Nanobody side chains against a universal stress protein

The site on this target, a universal stress protein family protein from Actinomycetes, poses a problem of mixed chemistry. Its helices and adjoining loops place lysine, histidine and glutamine beside nonpolar side chains and glycines, so a binder must cover hydrophobic surface while leaving polar groups with partners or access to water. All structures and changes in binding described here are a model's predictions, not measurements.

Target sequence: MTVVIGYFGGPEGKAALHHGAMEAQNHGQRLVVVDATPTTGSDSDALRQLDHGGIEYQLHEARLPDPAENVLQAAQEHSASLIVIGLRHRSPVGKLLLGSHAQRVLLEADVPVLAVKSPPSATTG

Starting nanobody sequence: QVQLQESGGGLVQAGGSLRLSCAASGSDVSISIVTWYRQAPGKQREWVATMNFLGKAFYASSVEGRFTLSRDNAKNTVYLQMNSLKPEDTAVYYCNLLDPYGSYWGQGTQVTVSS

Folding the sequences together gives this model.
């Protein structure tokens, strides 16, 4: 069984990478990462930290111009049991900001989607 | 708020040992990936060692066999034991913590190895 991470970048993308890696390890599943950032490798430090931590994953080559379509295609190609994506932090007015790529994945995926929120900076002392 | 406190740096003679500590608050090292980097003056930051969330340690080839990571979950702290130190190990050592919510850096601790 395979977990597919749709990595769209940013803090929410890093959260999805970590959550997806933990999910796959906890259930003995394979991990596939789709680096669907606008400039491939722009957040390479996060993937490098997975590498340096010995987290095995397959990097799926983005072959399509649409980031969300690459995630959906990768999920189908690898027979994914789960897609993991990140959601943007809420706006100051309390509305959830859902990126267009995340929205497409949520609406079009044929498998469960785990949406990971990157919470705002903690204000607890 | 996640904070990392590095400590244990100092001046040591070649062949000596130091133990660096990375104490975390506001995050849990037992579910995090904790990485040590180092940066010598005028050089780019270099990966040294990583402890993953399964508690397994991985090392750069330049330090393997000399440096050892360990983790104390009760103290929420990761240690880097540095043995057989060489002058080329002189650098500022930084701890990074990647947890489910973000990536955080300490301010660094100076290690100086005299010949």
């Amino acid at each position: 069984m395979t977990v597919v991470i749709g990595y769209f970048g940013g803090p929410e993308g890093k959260a999805a990478l970590h959550h997806g890696a933990m999910e796959a390890q906890n259930h003995g599943q394979r991990l596939v990462v789709v680096d669907a950032t606008p400039t491939t490798g722009s957040d390479s430090d996060a993937l490098r930290q997975l590498d340096h931590g010995g987290i095995e994953y397959q990097l799926h080559e983005a072959r399509l111009p649409d980031p969300a379509e690459n995630v959906l295609q990768a999920a189908q190609e690898h027979s994914a049991s789960l897609i993991v994506i990140g959601l943007r932090h809420r706006s100051p007015v309390g509305k959830l900001l859902l990126g267009s790529h995340a929205q497409r994945v949520l609406l079009e995926a044929d498998v469960p989607v785990l949406a990971v929120k990157s919470p705002p900076s903690a204000t607890t002392g | 708020q996640v904070q990392l406190q590095e400590s244990g740096g100092g001046l040591v003679q070649a062949g000596g040992s130091l133990r660096l500590s990375c104490a975390a608050s506001g995050s849990d090292v037992s579910i995090s990936i904790v990485t040590w980097y180092r940066q010598a003056p005028g050089k780019q930051r270099e990966w040294v060692a990583t402890m993953n969330f399964l508690g397994k340690a991985f090392y750069a080839s330049s330090v393997e066999g000399r440096f050892t990571l360990s983790r104390d979950n009760a103290k929420n702290t990761v240690y880097l034991q540095m043995n057989s130190l060489k002058p080329e190990d002189t650098a500022v050592y930084y701890c990074n913590l990647l947890d489910p919510y973000g990536s955080y850096w300490g301010q660094g601790t100076q290690v100086t190895v005299s010949s």

Residues are numbered sequentially along each chain, without an antibody numbering scheme. At the start, the nanobody's CDR1 meets target H18 and M22. CDR2 reaches from target H18 and Q25 to the turn at H52, G53 and G54, while CDR3 contacts target H18, H19, Q49 and P119. Each trial makes a pair of edits to the binder and is compared with the baseline, the best design so far. Edits are carried forward only when they improve on it.

Trial 1 combines N52M in CDR2 with Y101H in CDR3 and is computed to be strongly unfavorable. Binder N52 hydrogen bonds to the backbone of target G53, which a methionine side chain cannot replicate, and binder Y101 rests on target P119. The variant has no reliable pose, so the lost bond is only a plausible cause.

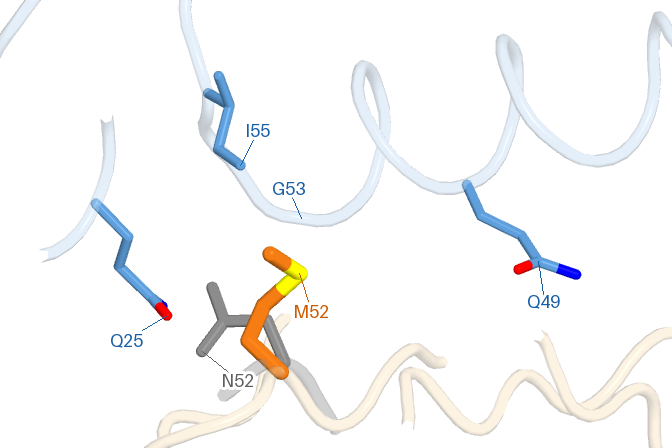
N52M near target Q49, G53 and I55, with the old side chain gray, the new one orange and target residues blue. Each close-up shows one of several predicted models, with close polar atoms joined by dashes; the text goes by what most predictions agree on, which may be fewer bonds.

In trial 2, I31P in CDR1 and L54I in CDR2 are computed to be unfavorable. Binder I31 lies against target M22 and makes a backbone hydrogen bond to H18, while binder L54 touches target Q25. Proline restricts the backbone and isoleucine branches closer to it, either of which might disturb these loops, but the new contacts cannot be placed with confidence.

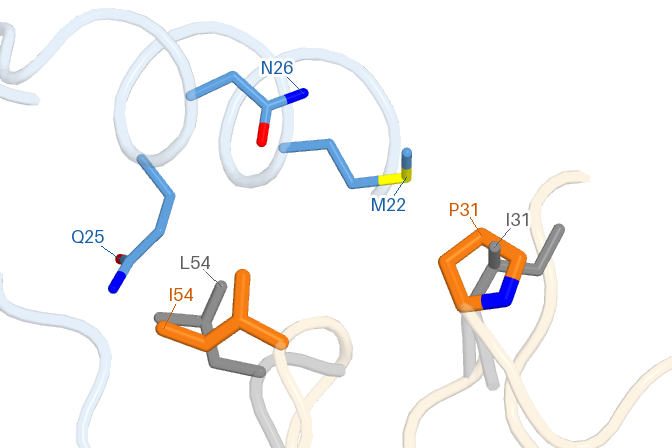
I31P and L54I near target M22, Q25 and N26.

Trial 3 introduces T35I in CDR1 and L98I in CDR3, with a computed effect that is highly unfavorable. Binder L98 sits against target Q49, which T35 only grazes. Both edits look conservative, yet no dependable pose emerges, perhaps because the space around the glutamine is sensitive to shape or to losing a nearby hydroxyl.

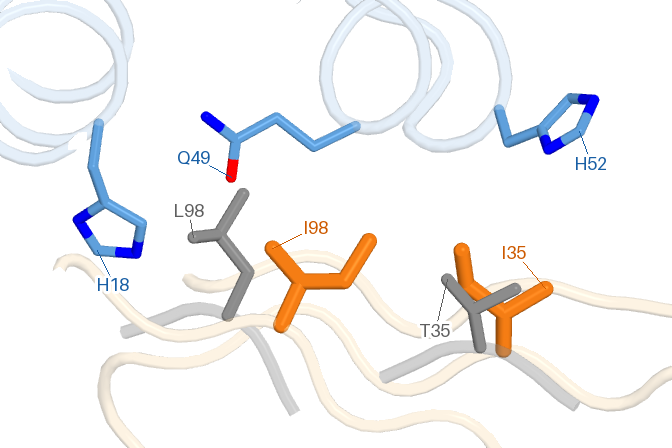
L98I and T35I with target H18, Q49 and H52.

Trial 4, L54F with L98W, is computed to be strongly favorable, and both edits enter the baseline. Binder F54 keeps the leucine's contact with target Q25. Where L98 met only target Q49, W98 lies against K14, L17, H18, A46, Q49 and L50, with hydrogen bonds to the K14 backbone and, through its own backbone, to H18. Binder S103 also gains a hydrogen bond to target K14. The indole, a broad ring with an NH donor, appears to suit the groove between the helices and is the likelier source of the gain, though the edits are not separated.

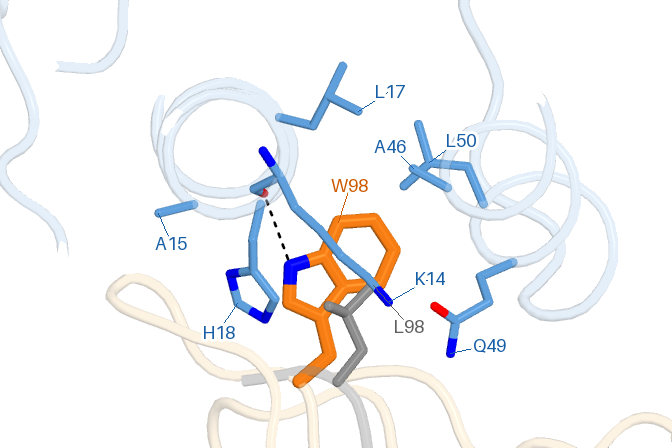
L98W among target K14, L17, H18, A46, Q49 and L50.

For trial 5, F58I in CDR2 and W98Y, the computed result is very unfavorable. Binder F58 covers target H52, G53 and G54, where the glycines let a flat ring approach the backbone. Isoleucine lacks that face, and tyrosine at 98 is smaller than tryptophan, with its donor elsewhere. Either could matter, and the variant's pose is too uncertain to say more.

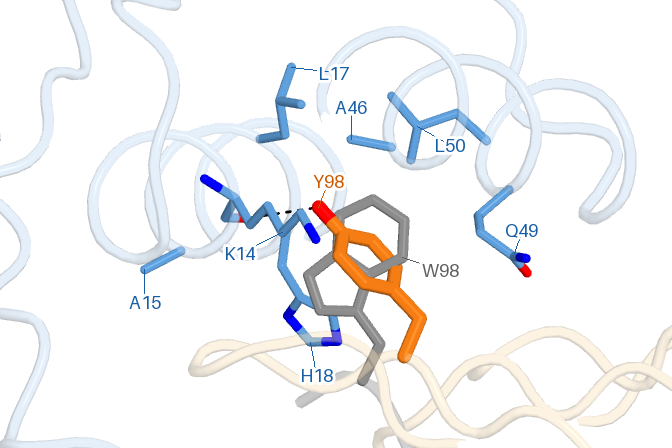
W98Y with target K14, L17, H18, Q49 and L50.

Trial 6 places D99Y and S103R in CDR3 and is computed to be unfavorable. Binder position 99 only brushes target H18 with either residue. R103 forms a salt bridge with target D45 and a hydrogen bond to Q49, but it gives up the serine's bond to K14 and brings a positive charge close to that lysine. Repulsion may outweigh the new pairings, and binder I31 also leaves target M22.

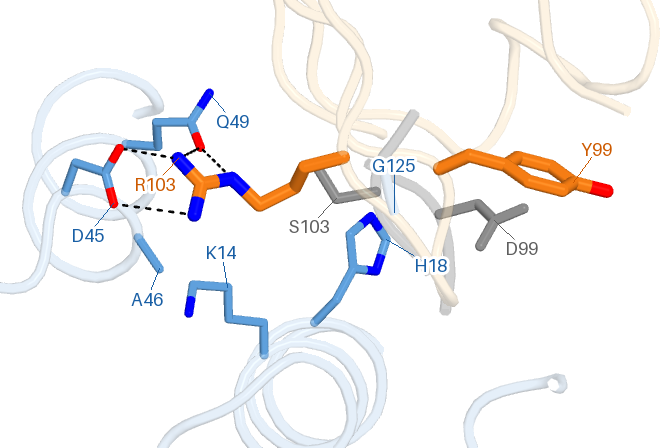
S103R and D99Y near target K14, H18, D45 and Q49.

S32V in CDR1 and F54K, the edits of trial 7, are computed to be unfavorable. Binder position 32 stays marginal to target H18, while K54 scarcely reaches the Q25 that phenylalanine covered, suggesting that a flexible, charged chain is a poor cover here. Binder P100 gains contact with target M22, but the hydrogen bonds from binder I31 to H18 and from S103 to K14 disappear.

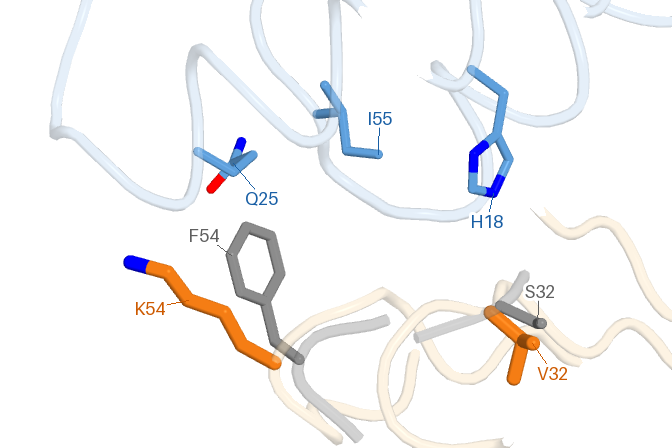
F54K and S32V near target H18, Q25 and I55.

Trial 8 makes Y101G and Y104D in CDR3, a change computed as unfavorable. Binder Y101 lightly touches target A15, K117, S118 and P119, and glycine retains only a trace of the P119 contact. Position 104 loses its own faint contact with that proline. These small losses explain little, although glycine may also loosen the loop.

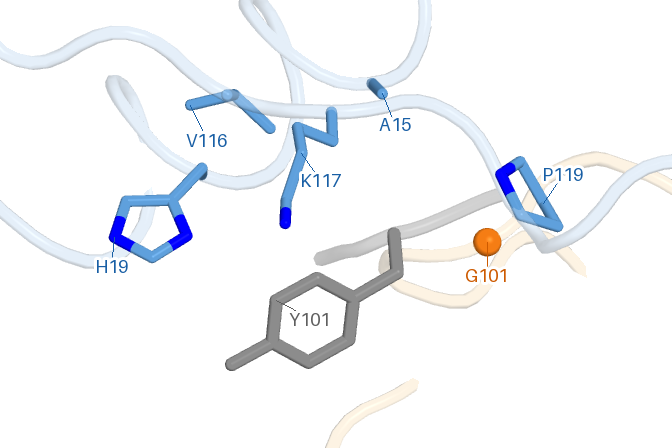
Y101G near target A15, K117 and P119.

With T35R and N96R, trial 9 is computed to be heavily unfavorable. Binder N96 in CDR3 hydrogen bonds to target Q49, with T35 close by. The long, positive arginines probably crowd this spot and may repel each other or target K14, though no trustworthy pose is available to show it.

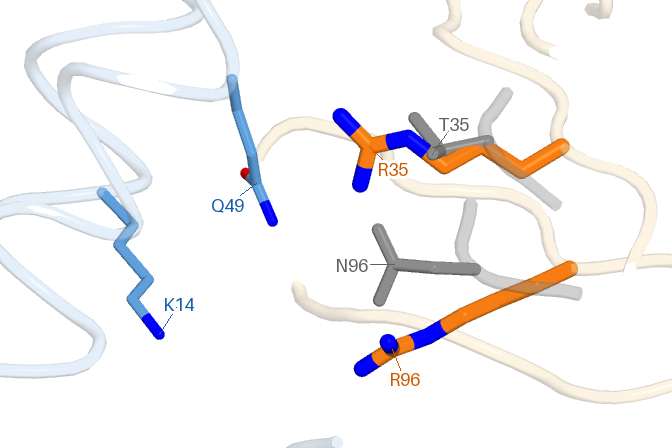
T35R and N96R with target K14 and Q49.

Trial 10 pairs I33Y in CDR1 with P100K in CDR3 and is computed to be about neutral, leaving the baseline in place. Binder Y33 trades the isoleucine's contact with target H18 for Q49, G53 and I55, and hydrogen bonds to the backbone of Q49, L50 and G53. K100 only skims the H18 on which proline rested. Target M22 gains binder F54 and loses I31. Gains and losses may simply cancel.

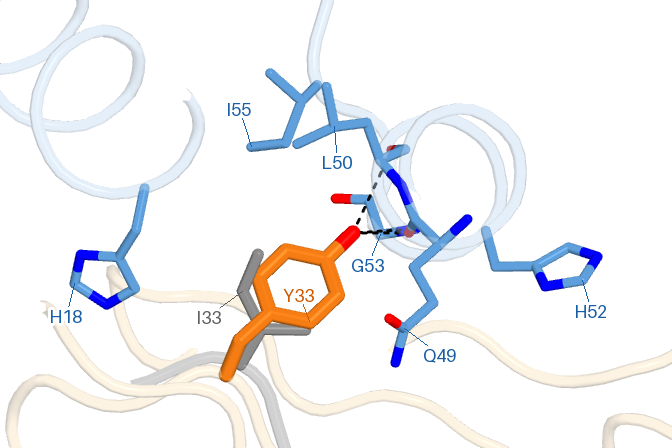
I33Y with target H18, Q49, L50, G53 and I55.

In trial 11, I33M and Y104Q are computed to be favorable, and both join the baseline. Binder M33 shifts from target H18 to Q49 and I55, plausibly because an unbranched chain can extend toward them, while Q104 has no lasting target contact. Binder F54 takes up target M22 as I31 and F53 release it, F53 also leaves I55, and P100 gains a backbone hydrogen bond to target H19. The benefit may lie in this wider resettling and belongs to the pair.

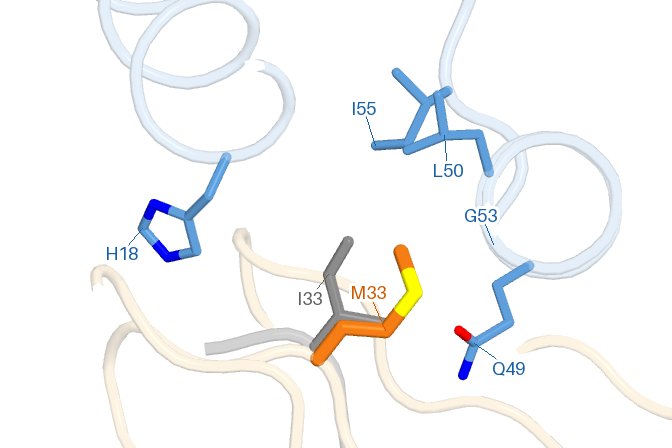
I33M with target H18, Q49, L50 and I55.

Trial 12 tests T50L in CDR2 with W98H, and the computed outcome is sharply unfavorable. Binder T50 fits against target H52 and G53, where leucine may be too bulky. Histidine at 98 offers a ring NH but much less surface than tryptophan. Both explanations are tentative because the model finds no convincing pose.

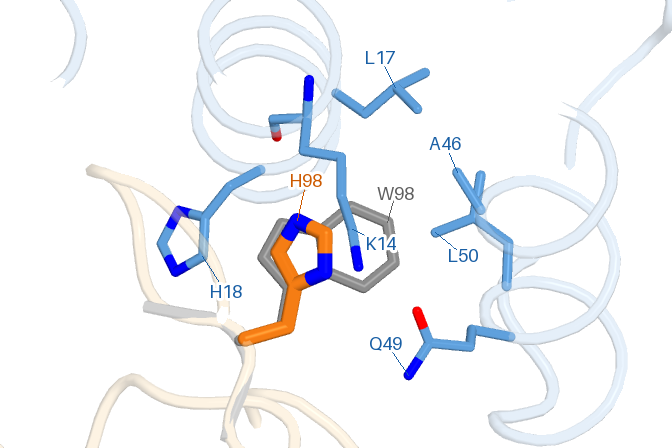
W98H laid onto the earlier design's pose, with target K14, L17, H18 and L50.

W98M and Y101W, in trial 13, are computed to be strongly unfavorable. Binder M98 makes only glancing contact with target H18, Q49 and L50 and loses the bond to the K14 backbone, so a flexible hydrophobic chain seems not to replace the indole. W101 rests on target P119 but lacks Y101's backbone hydrogen bond to S118. Framework Y37 of the binder also loses its bond to target Q49.

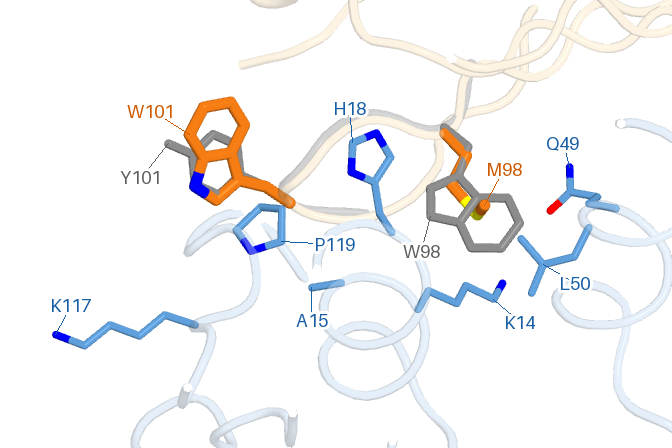
W98M and Y101W with target K14, H18, Q49, L50 and P119.

Trial 14 brings F58S together with G102H in CDR3 and is unfavorable by computation. Binder S58 hydrogen bonds to the backbone of target H52 but uncovers G53 and G54. H102 reaches target P119, where glycine had only grazed P11. Binder W98 loses target A46 and P100 loses its bond to H19, so the new contacts apparently fail to repay the old.

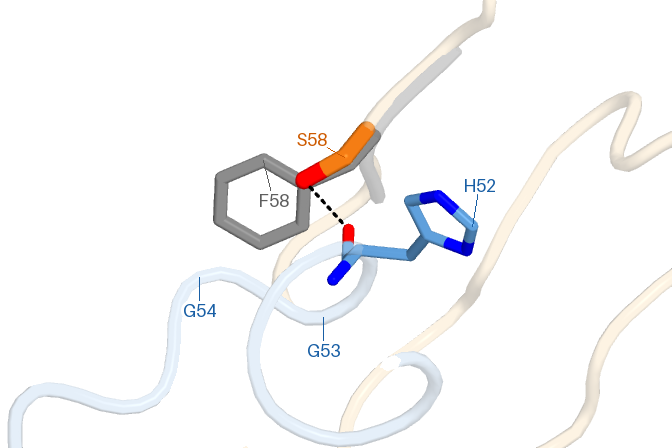
F58S beside target H52, G53 and G54.

Trial 15 edits CDR2 with T50F and F53Y, a pair computed to be highly unfavorable. A ring at binder position 50 may crowd target H52 and G53, as suspected for leucine. Binder F53 lies on target H18 and A21, where an added hydroxyl might lack room or a partner. The pose is unreliable, and neither edit can be singled out.

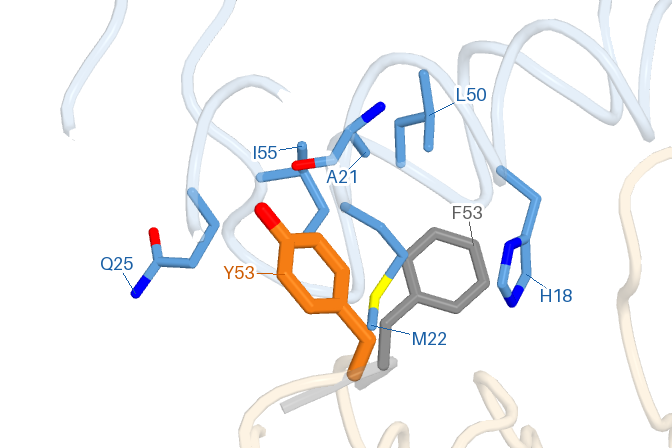
F53Y laid onto the earlier design's pose, with target H18, A21, M22 and I55.

For T35I and W98Q in trial 16, the computed change is very unfavorable. Binder I35 now presses on target Q49, and Q98 hydrogen bonds to the same residue, but the tryptophan's other contacts vanish. Binder S103 loses its bond to target K14 and M33 leaves I55, while F53 regains M22 and I55. A polar bond at the rim seems a poor exchange for filling the groove.

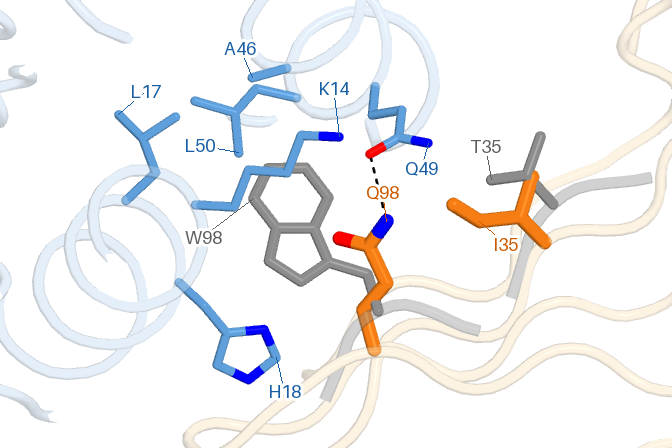
W98Q and T35I with target K14, L17, H18, Q49 and L50.

Trial 17, F58I with Y101D, is computed to be strongly unfavorable. Binder I58 touches target H52 and G53 but no longer G54. D101 lies against target P119 without the backbone bond to S118, and binder P100 loses its bond to H19. Placing a carboxylate against a nonpolar proline may carry a desolvation cost and unsettle CDR3.

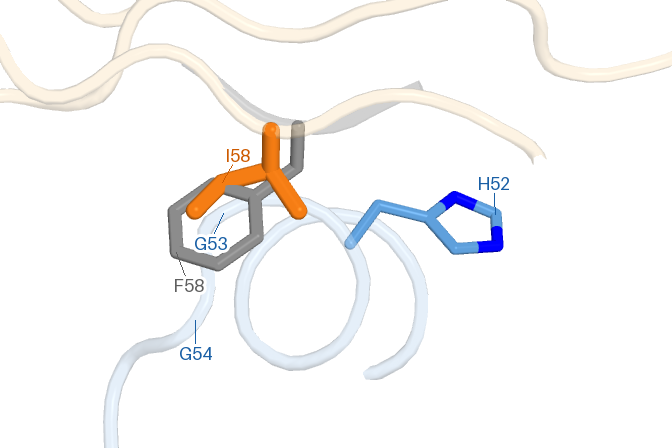
F58I beside target H52, G53 and G54.

In trial 18, F54L and F58I are computed to be unfavorable. Binder L54 keeps target Q25 but not the M22 and I55 that F54 reaches, and I58 keeps only G53. Binder I31 and F53 return to target M22, apparently without making up for the rings. Since F58I is shared with trial 17, the milder loss here suggests that Y101D costs more than F54L.

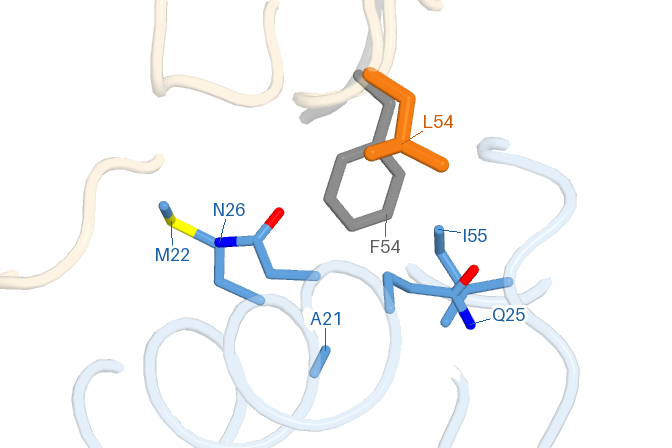
F54L near target M22, Q25 and I55.

Trial 19 makes the reversions W98L and Q104Y, with a strongly unfavorable computed effect. Binder L98 retains contact only with target K14, and the hydrogen bonds from binder Y37 to Q49 and from P100 to H19 are lost. Neither residue at 104 holds a steady target contact, so the emptied groove is the more likely cause.

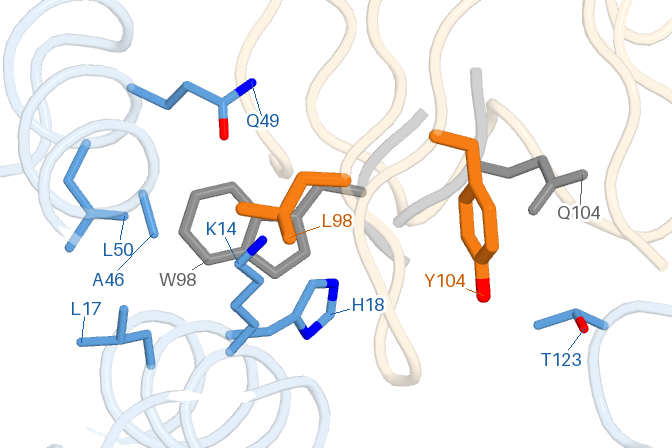
W98L and Q104Y with target K14, L17, H18, Q49, L50 and T123.

The best design is the one from trial 11, carrying I33M, L54F, L98W and Y104Q. Its interface is modelled with confidence, and it is predicted to bind far better than the starting nanobody.

Final nanobody sequence: QVQLQESGGGLVQAGGSLRLSCAASGSDVSISMVTWYRQAPGKQREWVATMNFFGKAFYASSVEGRFTLSRDNAKNTVYLQMNSLKPEDTAVYYCNLWDPYGSQWGQGTQVTVSS

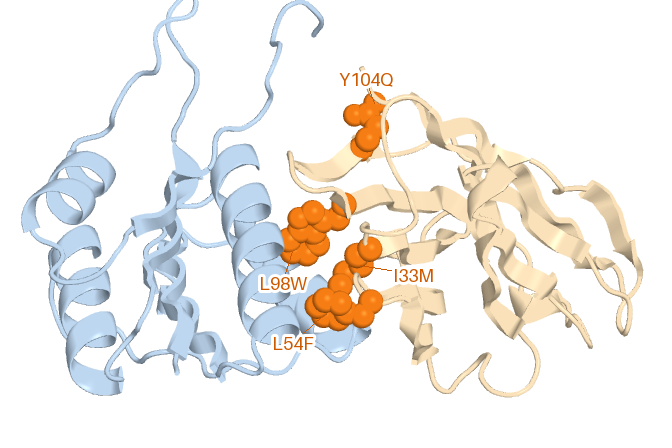
The final complex, with the target pale blue, the binder pale orange and the side chains that differ from the start as orange spheres.

Against this target, the predictions favor above all a tryptophan at binder position 98, filling the groove lined by target K14, L17, H18, A46, Q49 and L50 and bonding to the K14 backbone. Around it they favor phenylalanines in CDR2: F53 on target H18 and A21, F54 across M22, Q25 and I55, and F58 over G53 and G54. Methionine at binder position 33 reaches target Q49 and I55, and tyrosine at 101 suits the edge near S118. Compact polar side chains complete the interface, with binder T50 and N52 at target G53, N96 at Q49 and S103 at K14.

The predictions disfavor smaller residues at 98, removal of the CDR2 rings, added bulk at 35 or 50, and positive charge near target K14. They also suggest that a new hydrogen bond or salt bridge seldom compensates for disturbing a close fit. Because every trial changes a pair of residues, these preferences are inferences, firmest where several substitutions agree, as at position 98.